The target is a DUF86 domain-containing protein from Intrasporangium.

Target sequence: MLYEPFGLDRLYDIADAIAAIRSHVAQGTLSEAVVFDAVRMRLLEIGEAVKGLSEELTAREPAIPWRTIARSRDNLAHHYFATELQIVEDTIKADLAPLDEAVARLIAEVERPRG

Starting nanobody (VHH) binder, numbered sequentially along the chain: EVQLQASGGGFVQPGGSLRLSCAASGSISSLKAVGWFRQAPGKEREFVSAIRTGIYVRSYYADSVKGRFTISRDNSKNTVYLQMNSLRAEDTATYYCAPASSSGNSWYYDYWGQGTQVTVSS

In silico complex, binder last:
Amino acid sequence: MLYEPFGLDRLYDIADAIAAIRSHVAQGTLSEAVVFDAVRMRLLEIGEAVKGLSEELTAREPAIPWRTIARSRDNLAHHYFATELQIVEDTIKADLAPLDEAVARLIAEVERPRG
Amino acid sequence: EVQLQASGGGFVQPGGSLRLSCAASGSISSLKAVGWFRQAPGKEREFVSAIRTGIYVRSYYADSVKGRFTISRDNSKNTVYLQMNSLRAEDTATYYCAPASSSGNSWYYDYWGQGTQVTVSS
Repeated sequence: MLYEPFGLDRLYDIADAIAAIRSHVAQGTLSEAVVFDAVRMRLLEIGEAVKGLSEELTAREPAIPWRTIARSRDNLAHHYFATELQIVEDTIKADLAPLDEAVARLIAEVERPRG
Repeated sequence: EVQLQASGGGFVQPGGSLRLSCAASGSISSLKAVGWFRQAPGKEREFVSAIRTGIYVRSYYADSVKGRFTISRDNSKNTVYLQMNSLRAEDTATYYCAPASSSGNSWYYDYWGQGTQVTVSS
């Protein structure tokens, strides 16, 4: 069992999950069950990681809908497959890049040396 | 499942050094992290060190090994290394490496290969 500090590891988790989503869709199509399940899991992981971010961090990027992202399990639950597929496709197309860029900015701020 | 195999153990005098290798059967970049654990006879397995194997590098150490052990990775060779310096008798153990999986924000290590024996004795 590994002890993890807050904040920075959660940001790394989000960045890694986004990279994994991009890799999954490069290797197959989202309509394939294996690819869809893999991408869905990465989105749920992103939601869990966002729950671990402090208000101080998320407030620095107010354009990102952090609360919506944190509720990804609820947002995907109990939908018909065609509807869930559409939600995932829309998320990948529109939402991953802004999140990835915001996370990269936050990582750079947290890792910036203090002089 | 990516399988990991530890190697590089041996006999060394106190104050000596050893480098352990953890070779993977597949890509370590798909793992959360690779961790090193050790177990002495009659004791429970304990955490030694871990390193993230994704985009960002971050290393973690148990307090008992900080400043003496260095973990590193080579994702292109799918291998993680543990450089052990200033070895002490209490470092004597079988050393295991294992892939980290995640459940929510927690890491866990379920799959273990054979370990490599490290014996520190004069």

All structures and binding effects described here are computed predictions, not measurements.

The first design changes Lys32 to Pro in the binder's CDR1, where the lysine forms a salt bridge with target Asp13. At a first pass, the prediction looks neutral for binding. Pro32 makes no lasting contact with the target. The lysine's bridge appears dispensable, perhaps because binder Arg52 also pairs with Asp13. The starting binder remains the parent sequence.

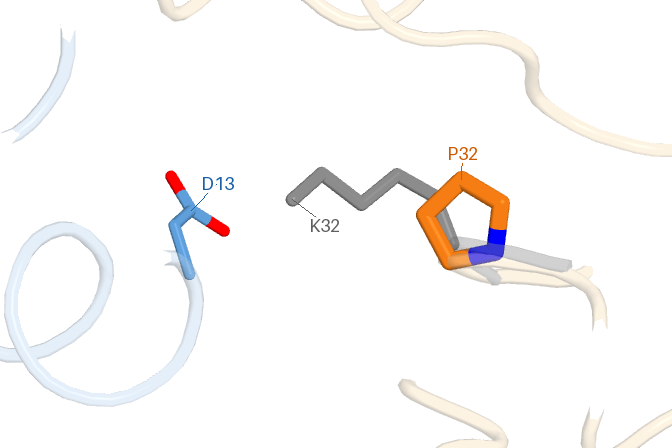
Lys32 to Pro beside target Asp13, with the old side chain in gray, the new one in orange and target residues in blue. Dashes in these pictures mark polar contacts in a single prediction; some don't hold up in repeat predictions, and the text doesn't count them.

The next design combines Ile55 to Pro in CDR2 with Asn105 to Lys in CDR3. Ile55 rests on target Ala19 and hydrogen-bonds through its backbone to target Asp16. Asn105 lies against target Arg10 and hydrogen-bonds to it and to the backbone of target Glu48. This binder is predicted to bind more weakly than the parent sequence, and no reliable pose emerges. Proline has no backbone NH to donate, and lysine could be repelled by Arg10, so either mutation may be responsible. Neither is kept.

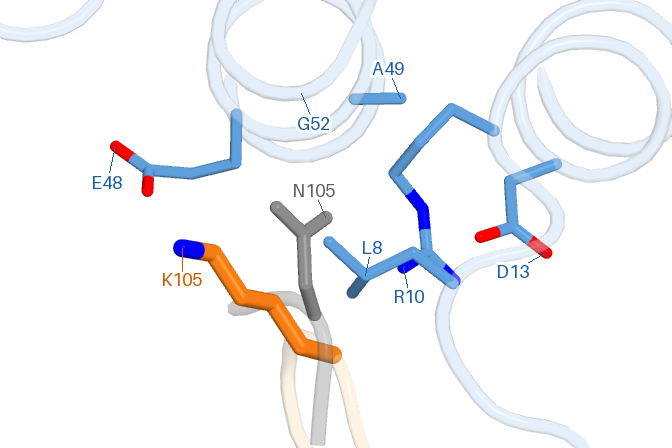
Asn105 to Lys, with target residues including Arg10, Asp13 and Glu48.

Binder Ser103, in CDR3, has no stable contact with the target. If Ser103 to Asp is applied, binding is expected to go down. The variant cannot be placed with confidence, and the contacts offer no explanation. An added negative charge may be unwelcome near this acidic surface, or it may alter the loop. Ser103 stays.

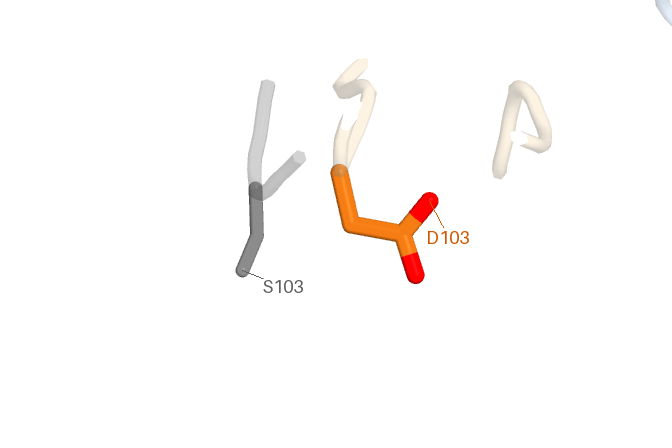
Ser103 to Asp, with no target residue near enough to draw.

Arg58 to Lys is paired with Tyr109 to Phe. Binder Arg58 lies against target Asp9 and Tyr12 and forms a salt bridge with Asp9, while binder Tyr109 only grazes target Leu2. Set against the parent sequence, the variant is indistinguishable in predicted binding. The pose shifts, and Lys58 retains only the Tyr12 contact. Phe109 makes a backbone-to-backbone hydrogen bond with target Met1 and, along with binder Phe47, meets target Tyr3. Binder Arg52 trades its Asp9 salt bridge for a bond to that residue's backbone and nears the like-charged target Arg10, while binder Asn105 loses its bond to target Glu48. Gains and losses may cancel, and the pair is not adopted.

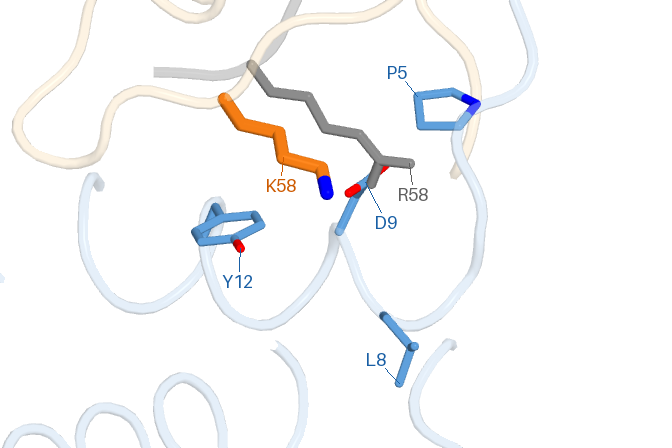
Arg58 to Lys, with target Pro5, Leu8, Asp9 and Tyr12.

In CDR2, binder Gly54 just reaches target Asp16. After Gly54 to Ala, the binder is predicted to hold the target about as tightly as the parent sequence does. The added methyl group sits against Asp16, while binder Asn105 loses its hydrogen bond to target Arg10. There seems to be room for a small side chain but little to gain from it, and Gly54 is retained.

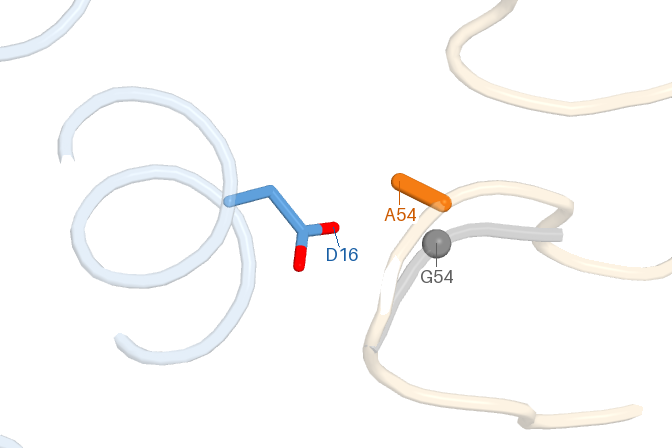
Gly54 to Ala beside target Asp16.

Binder Ala50, in CDR2, packs against target Leu2, as do binder Phe47, Tyr60 and Trp107. Predicted affinity following Ala50 to Arg turns out far lower, with no dependable pose. A long, charged side chain probably fits poorly in this largely nonpolar cluster. The mutation is discarded.

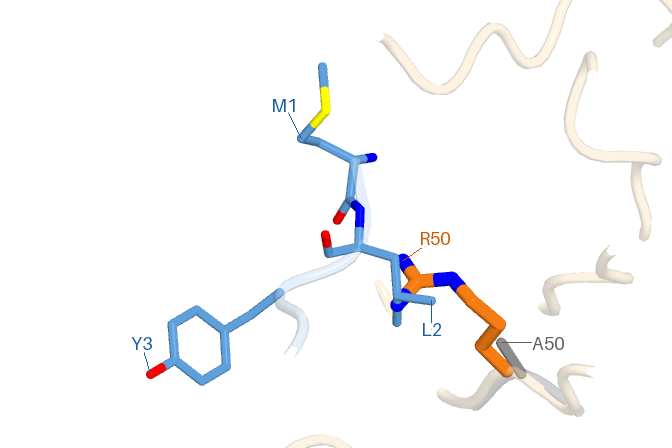
Ala50 to Arg, overlaid on the parent sequence's pose, with target Met1, Leu2 and Tyr3.

Arg52 to Tyr replaces a CDR2 residue that forms salt bridges with target Asp9, Asp13 and Asp16 and lies against target Tyr12. The mutation seems, in the prediction, to hurt binding severely, and the complex is no longer modelled with confidence. The three aspartates fall on successive turns of one helix, where arginine can offer both a positive charge and several hydrogen-bond donors. A neutral ring probably cannot stand in for it, so Arg52 stays.

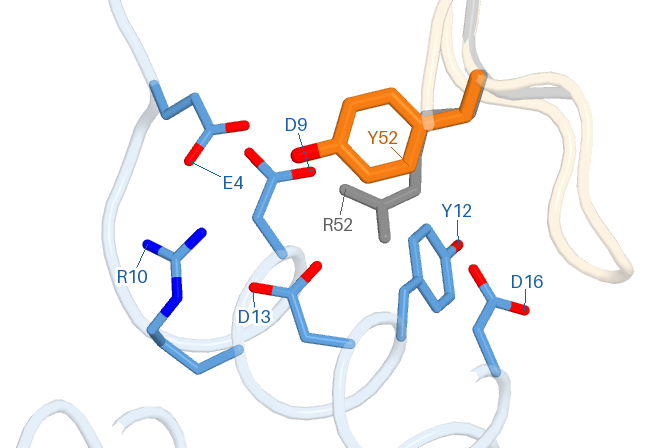
Arg52 to Tyr, overlaid on the parent sequence's pose, with target residues including Asp9, Tyr12, Asp13 and Asp16.

Ile55 to His and Trp107 to Arg are evaluated together. Binder Ile55 contacts target Asp16 and Ala19, and binder Trp107, in CDR3, covers target Leu2. This binder is modelled as binding more weakly than the parent sequence, and its placement is uncertain. Both mutations put a more polar group where a hydrophobic side chain met a nonpolar partner, which may explain the loss, although their effects cannot be separated. Both are dropped.

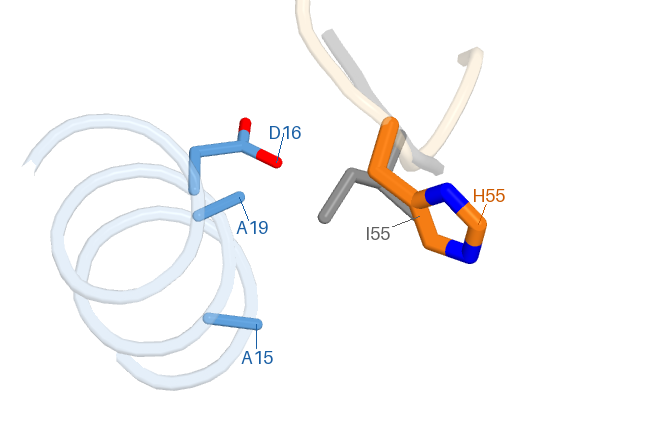
Ile55 to His, with target Ala15, Asp16 and Ala19.

Another design joins Arg58 to Asn with Tyr109 to His, altering the binder's contacts with target Asp9 and Tyr12 and its faint touch on target Leu2. If both are applied, predicted binding goes down. No trustworthy pose is obtained. Asparagine lacks the charge and reach that arginine and lysine share, which is a plausible cause, but His109 may also contribute. The parent sequence is unchanged.

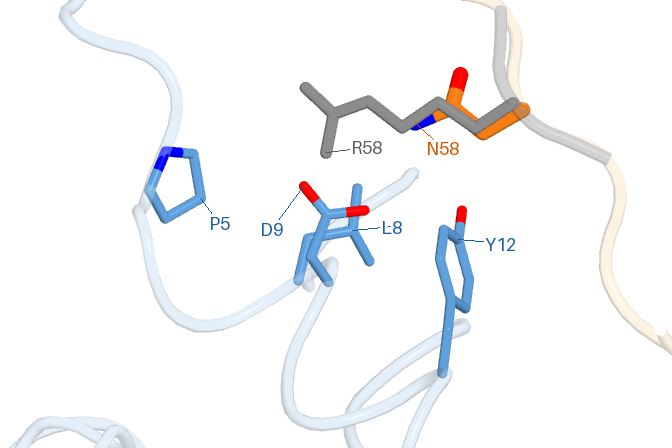
Arg58 to Asn, with target Pro5, Leu8, Asp9 and Tyr12.

Binder Ser102, in CDR3, brushes target Glu45. When the Ser102 to Asn variant is set against the parent sequence, its computed binding is found to be indistinguishable. Asn102 has no persistent target contact. One small, neutral polar residue apparently does as little here as the other, and the mutation is not carried forward.

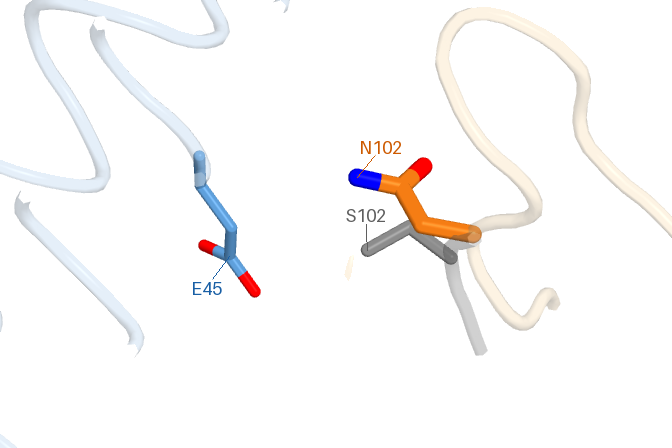
Ser102 to Asn near target Glu45.

Arg52 to Ser comes with Tyr56 to Ala, both in CDR2. Binder Arg52 bridges the three target aspartates, and binder Tyr56 packs against target Tyr12, Ala15 and Ile107. After these mutations, the binder is expected to hold the target far more loosely than the parent sequence does, and no convincing pose remains. The result agrees with the earlier replacement of Arg52. Removing the Tyr56 ring probably costs packing too, but this design cannot show how much. Neither mutation is kept.

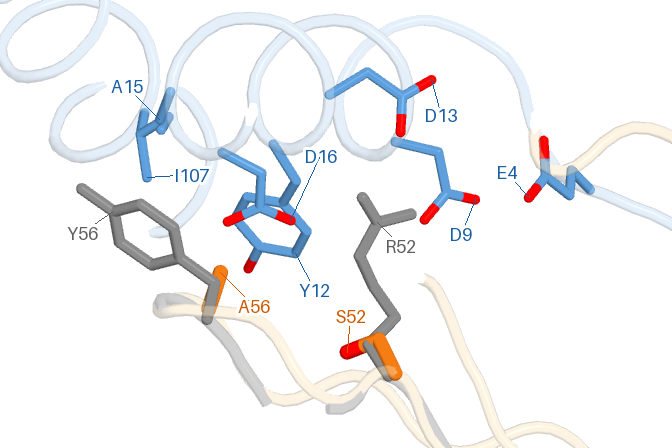
Arg52 to Ser and Tyr56 to Ala, overlaid on the parent sequence's pose, with target residues including Asp9, Tyr12, Asp13, Asp16 and Ile107.

Arg58 to Leu alone changes the binder residue that pairs with target Asp9 and leans on target Tyr12. Computed affinity turns out far lower, and the pose is unresolved. Leucine offers nonpolar surface but nothing to complement a carboxylate. Since the Lys58 design held level even without a salt bridge, a long, positive side chain may matter more than that particular bond. Arg58 is retained.

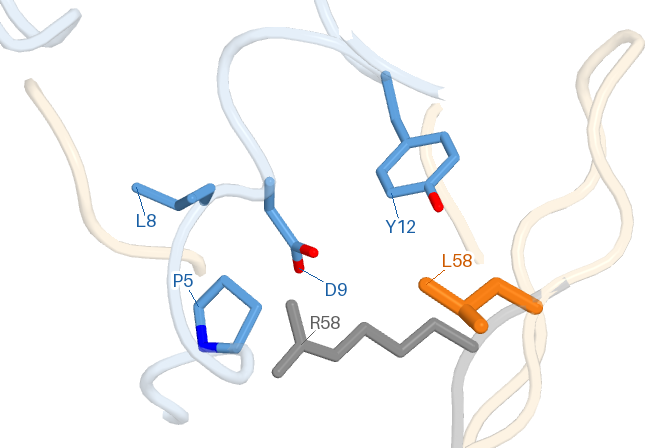
Arg58 to Leu, with target Pro5, Leu8, Asp9 and Tyr12.

Asn105 to Tyr replaces the CDR3 amide that hydrogen-bonds to target Arg10 and the backbone of target Glu48. The mutation seems to hurt predicted binding, and it leaves no reliable pose. This site may suit a compact polar group better than a large side chain, a reading that also fits the design containing Lys105. Asn105 stays.

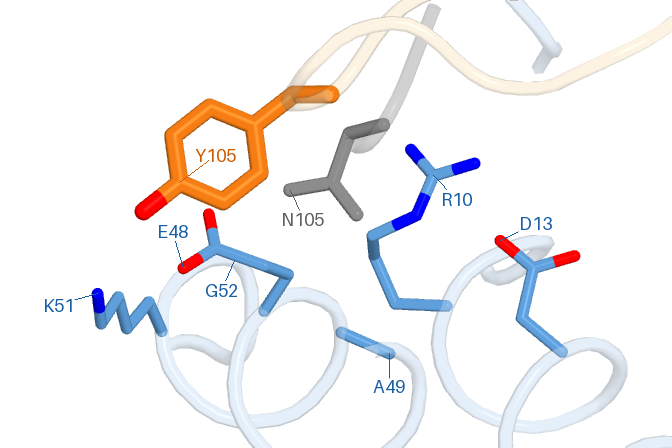
Asn105 to Tyr, with target residues including Arg10, Glu48 and Lys51.

Ile55 to Leu is evaluated with Arg58 to Phe. Binder Ile55 sits by target Asp16 and Ala19, and binder Arg58 by target Asp9 and Tyr12. This binder is predicted to bind more weakly than the parent sequence, and its orientation on the target is uncertain. Phenylalanine could in principle stack on Tyr12, but like asparagine and leucine it removes the charge next to Asp9. That is the likelier cause, though the effect of Leu55 is not isolated. The pair is set aside.

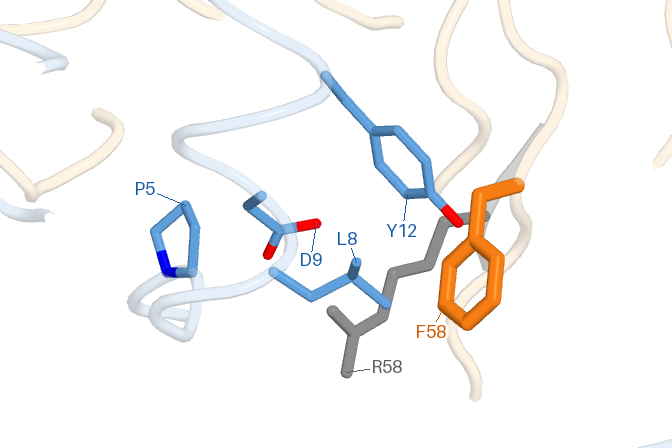
Arg58 to Phe, with target Pro5, Leu8, Asp9 and Tyr12.

Binder Ser101, in CDR3, makes no sustained contact with the target. If Ser101 to Lys is applied, binding is predicted to go up. Lys101 makes no sustained contact either, and the only new feature is that binder Arg52 approaches the like-charged target Arg10, so the contacts do not account for the gain. Longer-range attraction to the acidic surface is one possibility, and a change in loop shape is another. The Lys101 design becomes the parent sequence.

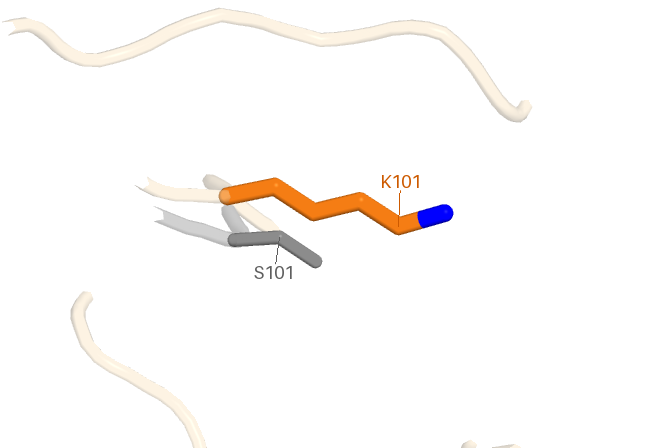
Ser101 to Lys, with no target residue near enough to draw.

Ser106 to Asn changes a CDR3 residue in marginal contact with target Tyr3. Against the new parent sequence, the variant's modelled binding is indistinguishable. Asn106 skims target Leu2 instead, and binder Asn105 loses its hydrogen bond to target Arg10. The position seems too peripheral for this modest change to matter, and Ser106 remains.

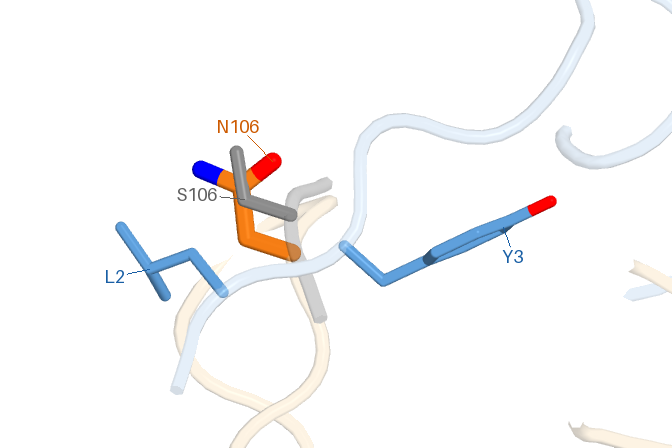
Ser106 to Asn, with target Leu2 and Tyr3.

Lys32 to Pro is now combined with Ser102 to Arg. In the parent sequence, binder Lys32 forms a salt bridge with target Asp13, and binder Ser102 has no regular partner. After the two mutations, the binder is predicted to hold the target far more tightly than the parent sequence does. Pro32 makes no lasting contact, while Arg102 takes up a salt bridge with Asp13 and lies against both it and target Glu45. Binder Asn105 gains packing on target Glu48 and loses a hydrogen bond to target Arg10.

Pro32 alone was neutral in the starting binder, which points toward Arg102, whose length and charge let it reach acidic residues that serine and asparagine did not engage. Arg102 is not tested alone, however, and removing Lys32 may help by freeing Asp13. Both mutations join Lys101 in the parent sequence.

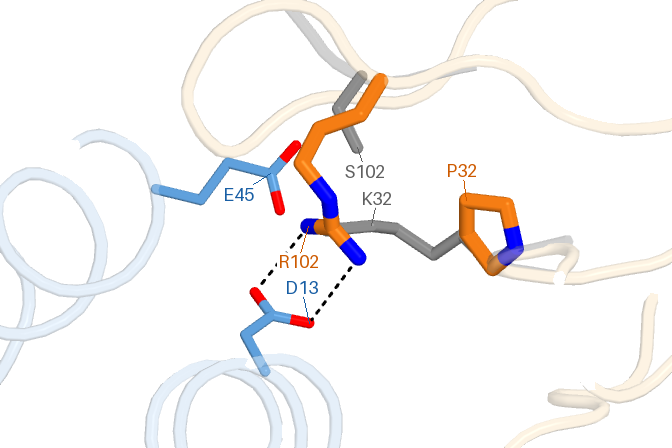
Ser102 to Arg and Lys32 to Pro, with target Asp13 and Glu45.

Ser29 to Arg and Ala33 to Tyr alter two CDR1 residues, neither in steady contact with the target. Predicted affinity following the pair turns out far lower. Arg29 finds no partner, while Tyr33 hydrogen-bonds to target Asp13 and the pose shifts. Binder Arg102 gives up target Asp13 and Glu45, pairing with target Asp9 and coming close to the positive target Arg10. Binder Arg52 loses its Asp9 salt bridge and gains a bond to the backbone of target Tyr12. The new bonds appear to be poor compensation for the disturbed charge network, and the design is not kept.

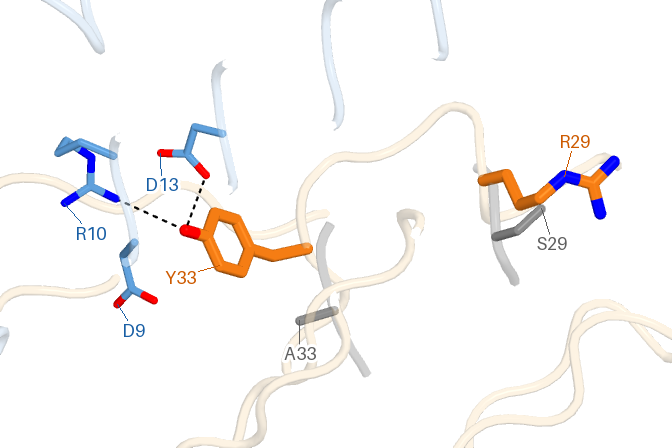
Ala33 to Tyr and Ser29 to Arg, with target Asp9, Arg10 and Asp13.

Ser29 to Arg is then made by itself, at a binder position with no stable target contact. The prediction suggests that it is neutral for binding. Arg29 again engages nothing on the target, so extra positive charge does not seem to help everywhere. The comparison also implicates Tyr33 in the preceding loss, possibly because its bulk displaces Arg102 from Asp13. The parent sequence stands.

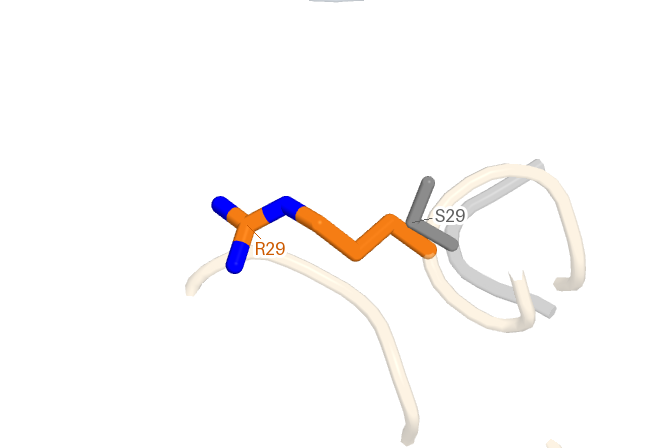
Ser29 to Arg, with no target residue near enough to draw.

The best design overall carries Lys32 to Pro, Ser101 to Lys and Ser102 to Arg. It is predicted to bind far better than the starting binder, with moderate confidence in the modelled interface.

Final sequence: EVQLQASGGGFVQPGGSLRLSCAASGSISSLPAVGWFRQAPGKEREFVSAIRTGIYVRSYYADSVKGRFTISRDNSKNTVYLQMNSLRAEDTATYYCAPAKRSGNSWYYDYWGQGTQVTVSS

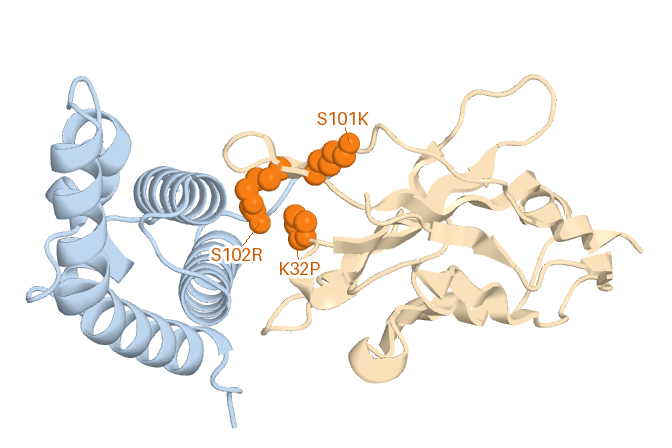
The final complex, with the target in pale blue, the binder in pale orange and the side chains that differ from the start as orange spheres.

The predictions favor a binder that places long, positive side chains against the target's acidic helical face. Binder Arg52 spans target Asp9, Asp13 and Asp16, binder Arg58 meets Asp9 and Tyr12, and binder Arg102 reaches Asp13 and Glu45. Lysine at binder position 101 is also favored, without a direct contact. Around these charges, binder Tyr56 supplies aromatic packing on target Tyr12, Ala15 and Ile107, and binder Ile55 covers target Ala15 and Ala19 while its backbone bonds to Asp16, although neither is varied alone. Binder Tyr60 hydrogen-bonds to target Asp9, and the compact, polar binder Asn105 fits against target Arg10 and Glu48.

On the binder, the predictions argue against neutral replacements for Arg52 or Arg58, aspartate at position 103, and large side chains such as arginine at 50 or tyrosine at 105 and, most likely, at 33. The mutations tried singly at positions 29, 54 and 106 make little predicted difference. Added charge appears most useful in CDR3 near the target's carboxylates, provided the existing salt bridges from CDR2 stay in place.